Varying an antibody against ParM

The target is the chromosome segregation protein ParM from Enterobacteriaceae, and the sequence used here may be just one domain of it. The antibody Fv is modelled against a site made of strands, a lysine-bearing loop and neighbouring helices, where basic side chains lie beside aromatic and aliphatic ones.

Target sequence: MNNANMLEDGTEHRLERFSRIQKDALVLLLLCKEKGTAIVPFTRLLGFINSVPDCQVVAESNLRKSLKTLQQNGYVWKYRNKNDLTVSFELTSSGELQATSFRVRRLEAWGQADE

Starting antibody: VH: EVQLVESGGGLVQPGGSLRLSCAASGFTFRFYEMNWVRQAPGKGLEWVGEIQGKLYGYTTHYAESVKGRFTISRDDSKNSLYLQMNSLKTEDTAVYYCARGGDGDPTEGRYIPTGNPWGQGTTVTVSS VL: DIVMTQTPLSLSVTPGQPASISCKSSQSVEDDVGDIELNWVLQKPGQSPQRLIYEASNRASGVPDRFSGSGSGTDFTLKISRVEAEDVGVYYCMQDYAVWTFGQGTKLEIK

In silico complex, binder last:
């Protein structure tokens, strides 16, 4: 059943606003999924977010906090590989919808920062 | 909600074999590590082994007490976990639980079901 | 394997009084993103285990707020602020950072 007065993701608790880091993480996960990599290691995501054309470096602790908030609100899944104990993230259905809503603006911002 | 239902327990003689099953529902089964845990009568919980999800190639790990005798497998198309037990010993007598692995219970979203990540157990008795 | 050591192994509590259970791990159970992979599990008489606390301090869905978990490094604690009759059972700490290991269990009884 779809509740017409709820967002498409159906969550009872959702972020009213997203930080820049949260928006960038969601869009980067979406881009990785589009290229065939739906589950992205944390260290690779940290590398990606610091490779966008932007002078501000995202500290590891700030990305951790942003991903924890996204996980707690149902936008990403967290996985741990028991062979090497690394952590990875994947968009939920709700996360994909939100990432799609941010995609154009974030790609434009990254392109403008490159100038 | 997460539901796990074990089956296949019974009475078997030492040296015998038995295959346990665990039917899973309420989550995306292929992404989750799955575990077998056992509890001998009057004793604590003892981990038996795990099988990782599709992302990590379905690799398995076993407790030393069962290594070489037990085999964990899964069928993601059937949302099912299996434990093949061979060369059974009297000390393998226990209730066997399947349990979902992975990072703790995510905080609830409306369409991300939560529940007890443990099944209700199936009893294996190894006795001559 | 990571060894989990619980104390006490048995606890007898007057209803309405607090209870505290300690768990020590032989090594850190903190992952790459700072989450502590320490859980508390309750097995009530005649029932399967049920999750109480995950990531050291987060209550699972449906768990009353009289249960709280805390700790860092290798030292962890489960507290029950006011013990009720329905709280009887065996409490296990367990880590799922690596292959799972359990503490010995703490049997809680009502005095």
């Amino acid at each position: 059943m779809n509740n017409a007065n709820m967002l498409e993701d159906g969550t009872e608790h959702r972020l009213e606003r997203f930080s820049r880091i949260q928006k960038d993480a969601l869009v980067l996960l979406l881009l990785c999924k589009e290229k065939g990599t739906a589950i992205v290691p944390f260290t690779r995501l940290l590398g990606f977010i610091n490779s966008v054309p932007d002078c501000q470096v995202v500290a590891e602790s700030n990305l951790r906090k942003s991903l924890k908030t996204l996980q707690q609100n149902g936008y990403v899944w967290k996985y741990r590989n028991k062979n090497d104990l690394t952590v990875s993230f994947e968009l939920t259905s709700s996360g994909e919808l939100q990432a799609t809503s941010f995609r154009v603006r974030r790609l434009e911002a990254w392109g403008q920062a490159d100038e | 909600e997460v539901q796990l239902v074990e089956s296949g327990g019974g009475l078997v003689q030492p040296g015998g074999s038995l295959r346990l099953s665990c039917a899973a529902s309420g989550f995306t089964f292929r992404f989750y590590e799955m575990n077998w845990v056992r509890q001998a009568p009057g004793k604590g919980l003892e981990w038996v082994g795990e099988i990782q999800g599709k992302l990590y190639g379905y690799t398995t790990h076993y407790a030393e007490s069962v290594k070489g005798r037990f085999t964990i497998s899964r069928d993601d198309s059937k949302n099912s976990l299996y434990l093949q037990m061979n060369s059974l010993k009297t000390e393998d007598t226990a209730v066997y639980y399947c349990a979902r692995g992975g990072d703790g219970d995510p905080t609830e979203g409306r369409y991300i079901p939560t529940g007890n990540p443990w099944g209700q157990g199936t009893t294996v008795t190894v006795s001559s | 394997d990571i060894v989990m050591t619980q104390t006490p192994l048995s606890l007898s509590v007057t209803p309405g009084q607090p209870a505290s259970i300690s768990c020590k791990s032989s090594q850190s159970v903190e992952d790459d993103v700072g989450d502590i992979e320490l859980n508390w599990v309750l097995q009530k008489p005649g029932q399967s285990p049920q999750r109480l606390i995950y990531e050291a301090s987060n209550r699972a869905s449906g768990v009353p707020d009289r249960f709280s978990g805390s700790g860092s490094g290798t030292d962890f604690t489960l507290k029950i602020s006011r013990v009720e009759a329905e709280d009887v059972g065996v409490y296990y700490c367990m880590q799922d950072y690596a292959v799972w290991t359990f503490g010995q269990g703490t049997k809680l009884e009502i005095k």

Numbering is sequential along each chain rather than by an antibody scheme. Antibody residues are labelled heavy or light, and unlabelled residues belong to the target. All structures are models, and all binding effects are predicted from them rather than measured. Each trial is made from, and compared with, the best design so far, called the template.

The first trial makes light Asp32→Glu in CDR-L1, and the predicted interaction is strengthened. Both residues form a backbone hydrogen bond to Arg64 and rest against Val87. The longer glutamate also reaches Thr86 and hydrogen-bonds to the Val87 backbone, so a closer fit along this strand may be what helps here. The mutation enters the template.

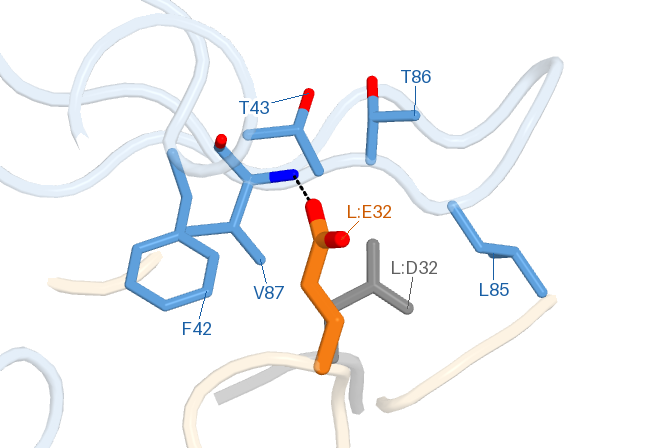
Light Asp32→Glu near Thr86 and Val87, with the old side chain gray, the new one orange and target residues blue. Here and below, any dashes link polar atoms that lie close in one sampled model; the text follows the consensus of the predictions, so the two can differ.

With heavy Glu33→Asn/Pro106→Phe, the antibody is predicted to bind about as before. In CDR-H1, asparagine gives up the salt bridge to Lys82, while in CDR-H3, phenylalanine only grazes Trp77, which the proline lay against. Light Asp96 picks up a salt bridge to Lys82, which may compensate. The template is unchanged.

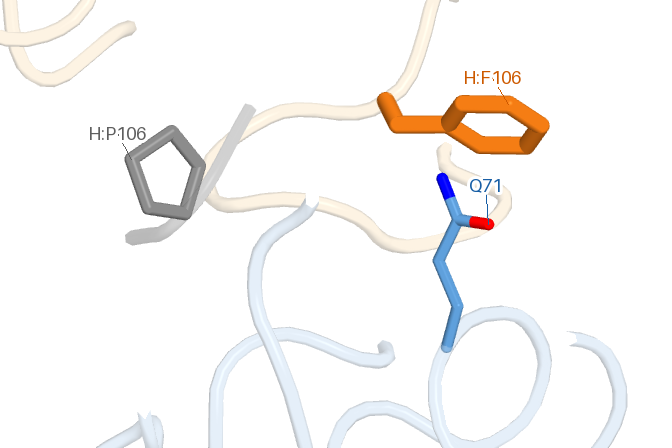
Heavy Pro106→Phe near Gln71, with the old antibody laid onto the new pose.

For heavy Phe31→His/Tyr56→Phe, the computed verdict is greatly improved binding. At heavy 31 in CDR-H1, phenylalanine hardly reached Tyr79, whereas histidine sits against both Trp77 and Tyr79 and hydrogen-bonds to the latter. Heavy 56 in CDR-H2 covers Tyr79, Arg80 and Asn81 with or without its hydroxyl. A polar ring plausibly suits the aromatic patch, but the trial does not separate the mutations. Both are carried forward.

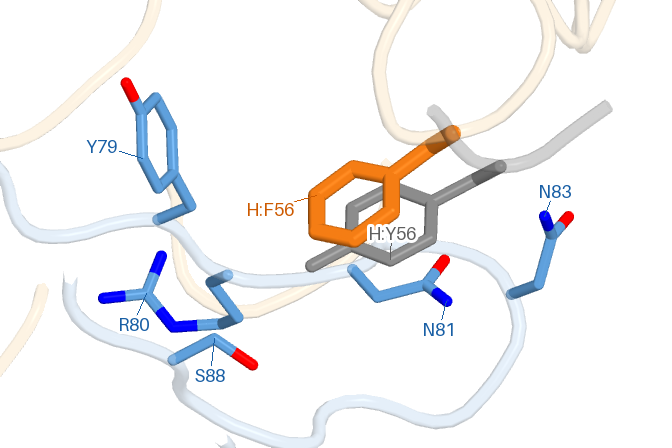
Heavy Tyr56→Phe beside Tyr79, Arg80 and Asn81.

Computed against this template, heavy Asp105→Leu with light Asp31→Glu/Tyr97→Gln is strongly negative for binding. The leucine gains contact with Trp77, but light 31 loses its Arg80 salt bridge and its Val87 contact, and glutamine at light 97 scarcely meets Arg80 and Leu85, where the tyrosine lay. Heavy Asp103 also lets go of Lys78. Although light Asp96 now pairs with Arg80, disruption around these basic strand residues probably outweighs the gains. None of the mutations is kept.

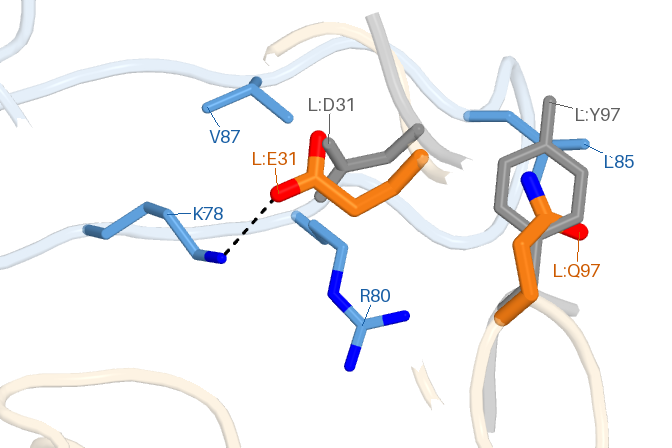
Light Asp31→Glu/Tyr97→Gln with Lys78, Arg80, Leu85 and Val87.

Once heavy Arg30→Lys is made, the modelled interaction stays about level with the template. Neither side chain holds a lasting target contact from this CDR-H1 position, and the positive charge is conserved, so there is probably little to gain or lose. Arginine stays.

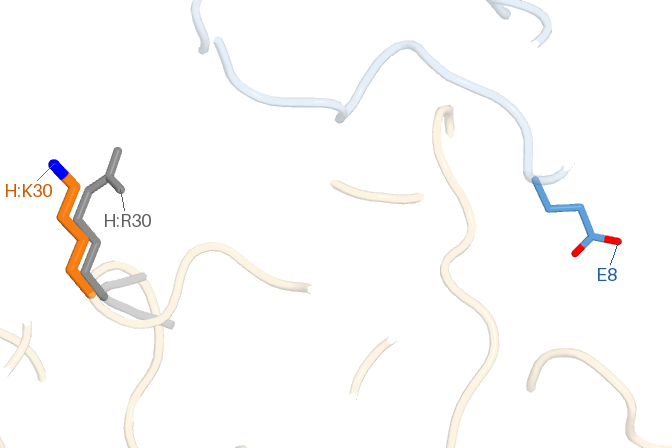
Heavy Arg30→Lys, shown with Glu8 of the target.

Heavy Glu50→Gln is expected to make the antibody bind much the same. The amide still lies against Lys82 but cannot form the glutamate's salt bridge. Heavy Glu33 remains beside that lysine, which may make a second acid dispensable. The template keeps glutamate.

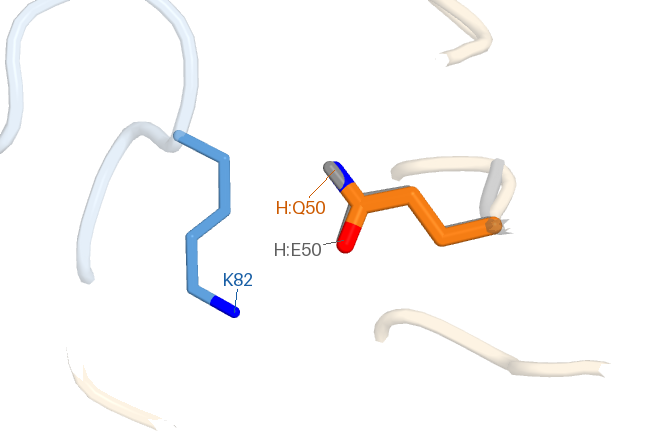
Heavy Glu50→Gln beside Lys82.

Predicted binding holds steady for heavy Thr107→Val/Glu108→Asp/Arg110→Lys, all in CDR-H3. Heavy 107 and 108 both leave Trp77, the valine brushing Gly74 and the aspartate settling against Thr92 and Ser93. Heavy 110 loses contacts that were already marginal. The loop seems to trade one set of peripheral contacts for another, and the template stands.

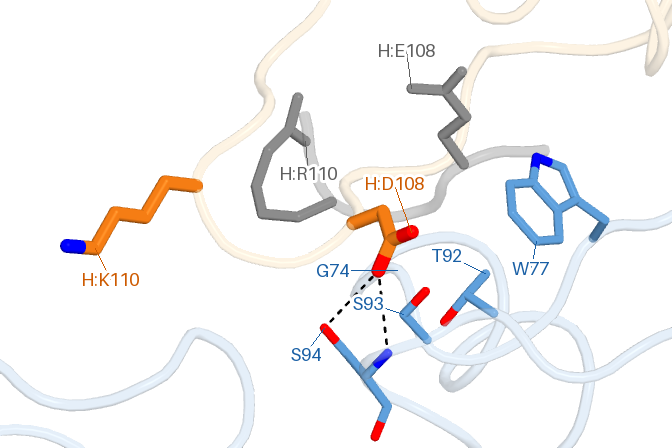
Heavy Glu108→Asp/Arg110→Lys near Trp77, Thr92 and Ser93, with the old antibody laid onto the new pose.

The computed effect of heavy Leu55→Gly with light Glu32→Asp is essentially flat. Removing the leucine gives up packing against Ile39 and Tyr79, but heavy Phe56 now reaches Ile39, perhaps filling in. The shorter acid at light 32 loses Thr86 yet keeps the hydrogen bond to the Val87 backbone, so that bond does not require glutamate. The pair is not adopted.

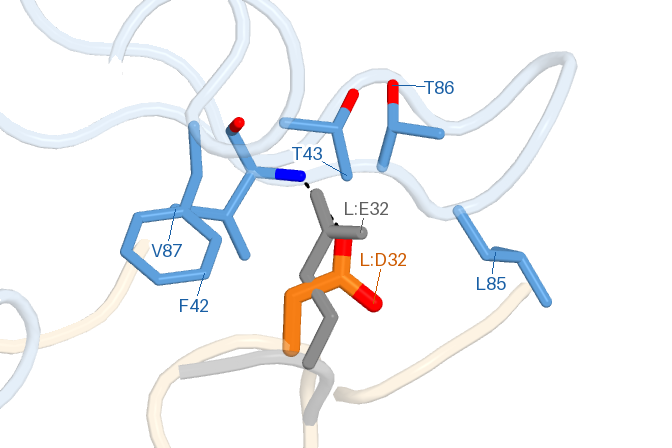
Light Glu32→Asp near Phe42, Thr86 and Val87.

Once heavy Tyr111→Ser and light Asp35→Tyr/Glu37→Leu are made, the predicted interaction is undermined. Light Asp35 paired with Lys68 and Lys78, and light Glu37 with Lys78 and Arg80. Their neutral replacements still touch this patch, and the new tyrosine hydrogen-bonds to Gln71, but the salt bridges vanish, as does the one from light Glu55 to Lys68. Heavy 111 had little contact to lose, so poorer charge complementarity is the likelier cause. The variant is set aside.

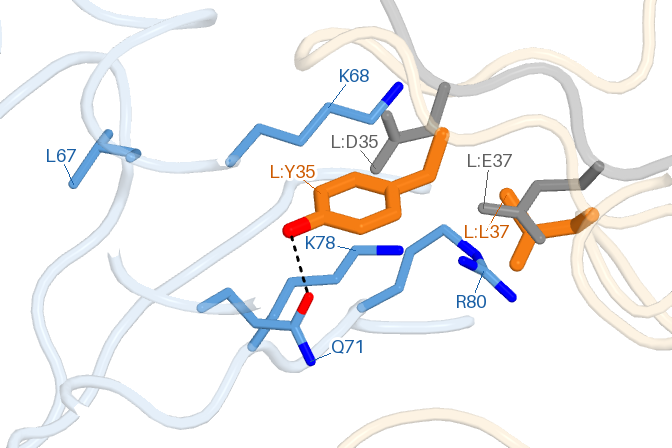
Light Asp35→Tyr/Glu37→Leu with Lys68, Gln71, Lys78 and Arg80.

Heavy Thr28→Glu/Gly109→Arg with light Asp96→Gly makes no clear difference to modelled binding. The arginine forms a salt bridge with Glu12, while heavy 28 stays at the fringe of Trp77. Light 96 bonds to Arg80 and Lys82 through its backbone, which glycine can also do. Packing lost elsewhere, at Tyr79 and Lys68, may offset the new charge pair. The template remains as it was.

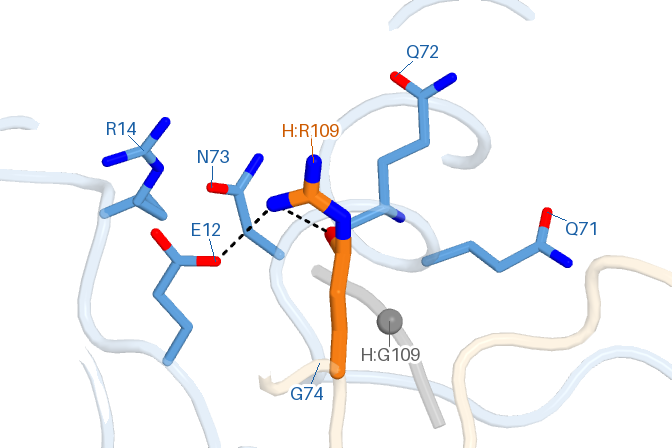
Heavy Gly109→Arg near Glu12, Arg14 and Gly74.

For heavy Gly53→Ile/Leu55→Gly with light Glu32→Asp, the prediction is improved binding. Heavy Gly53 made no stable contact, whereas isoleucine lies against Tyr79. The other two mutations again shed packing at Ile39, Tyr79 and Thr86, and together they were neutral on this same template. That points to the isoleucine as the source of the gain in this combination, probably through hydrophobic contact with the ring. All three enter the template.

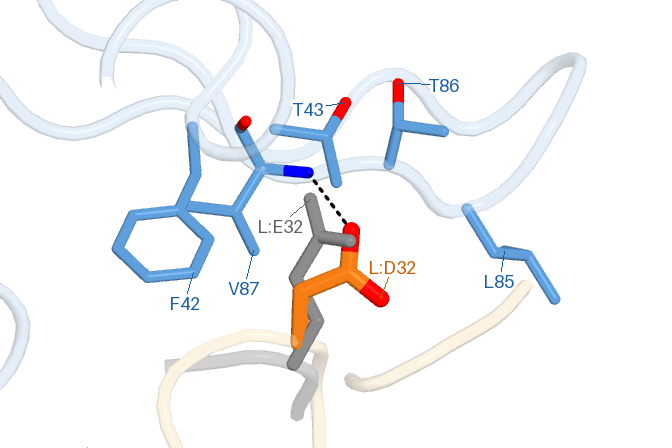
Light Glu32→Asp beside Leu85, Thr86 and Val87.

Against the updated template, heavy His31→Phe with light Ala98→Gln/Trp100→Asp computes as strongly negative for binding. Phenylalanine keeps the Trp77 contact but cannot hydrogen-bond to Tyr79. In CDR-L3, glutamine adds contact with Leu85 and aspartate adds a salt bridge to Lys82. The lost hydrogen bond may matter, and removing a bulky tryptophan could unsettle the antibody's own packing, but the effects cannot be separated. All three are discarded.

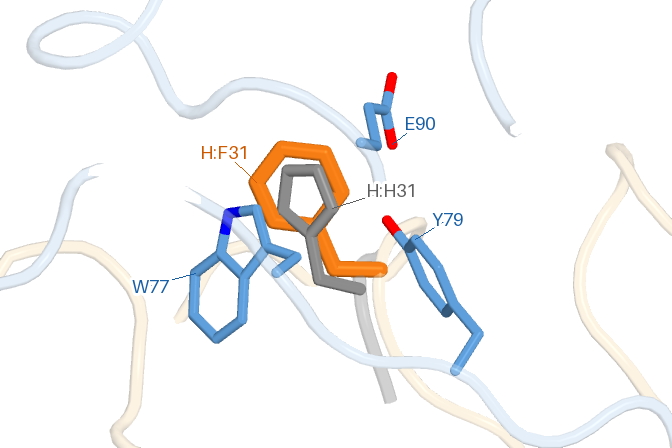
Heavy His31→Phe with Trp77, Tyr79 and Glu90.

With light Asp32→Gln in place, the predicted interaction is preserved. Glutamine keeps the hydrogen bonds to Arg64 and Val87 and also touches Phe42, suggesting that this position does not need a negative charge. Aspartate stays in the template.

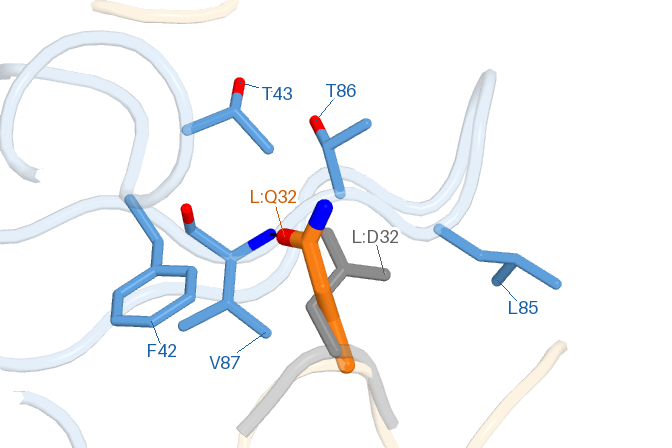
Light Asp32→Gln near Phe42 and Val87.

Heavy Arg110→His with light Asp32→Leu/Val33→Ser is expected to leave binding about the same. Heavy 110 loses only a faint contact with Glu12. Leucine keeps the backbone bond to Arg64 and still leans on Val87, though without a hydrogen bond there. Serine gives up the valine's packing among Phe42, Arg64, Val87 and Phe89 but hydrogen-bonds to Lys78, which may partly compensate. The template is retained.

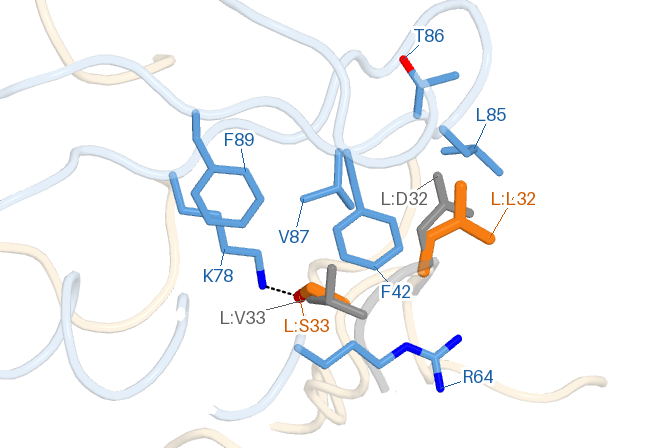
Light Asp32→Leu/Val33→Ser among Phe42, Arg64, Lys78, Val87 and Phe89.

The best design overall comes from the eleventh trial and is predicted to bind far better than the start. It carries heavy Phe31→His/Gly53→Ile/Leu55→Gly/Tyr56→Phe, and its light chain has returned to the starting sequence.

Final antibody: VH: EVQLVESGGGLVQPGGSLRLSCAASGFTFRHYEMNWVRQAPGKGLEWVGEIQIKGFGYTTHYAESVKGRFTISRDDSKNSLYLQMNSLKTEDTAVYYCARGGDGDPTEGRYIPTGNPWGQGTTVTVSS VL: DIVMTQTPLSLSVTPGQPASISCKSSQSVEDDVGDIELNWVLQKPGQSPQRLIYEASNRASGVPDRFSGSGSGTDFTLKISRVEAEDVGVYYCMQDYAVWTFGQGTKLEIK

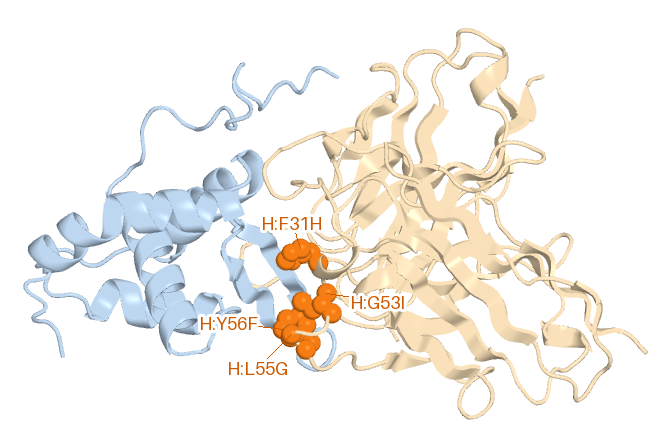
The whole final complex, with the target pale blue, the antibody pale orange and side chains that differ from the start as orange spheres.

The predictions favor a binder that matches both the basic and the aromatic parts of this site. Acids at light 31, 35, 37 and 55 meet the patch formed by Lys68, Lys78 and Arg80, and light Tyr97 covers Arg80 and Leu85. Lys82 is held by the CDR-L3 backbone and by acids at heavy 33 and 50, either of which appears replaceable while the other remains. Around Trp77 and Tyr79, the favored combination is a hydrogen-bonding ring at heavy 31, a branched hydrophobic side chain at heavy 53 and an aromatic ring at heavy 56.

Light 32 and the CDR-H3 stretch from heavy 106 to 110 tolerate varied side chains. The changes to avoid, each tested only alongside others, are neutralizing light 35 and 37, lengthening the acid at light 31, removing the rings at light 97 and 100, and giving up the polar ring at heavy 31. In these models, extra contacts elsewhere do not make up for such losses.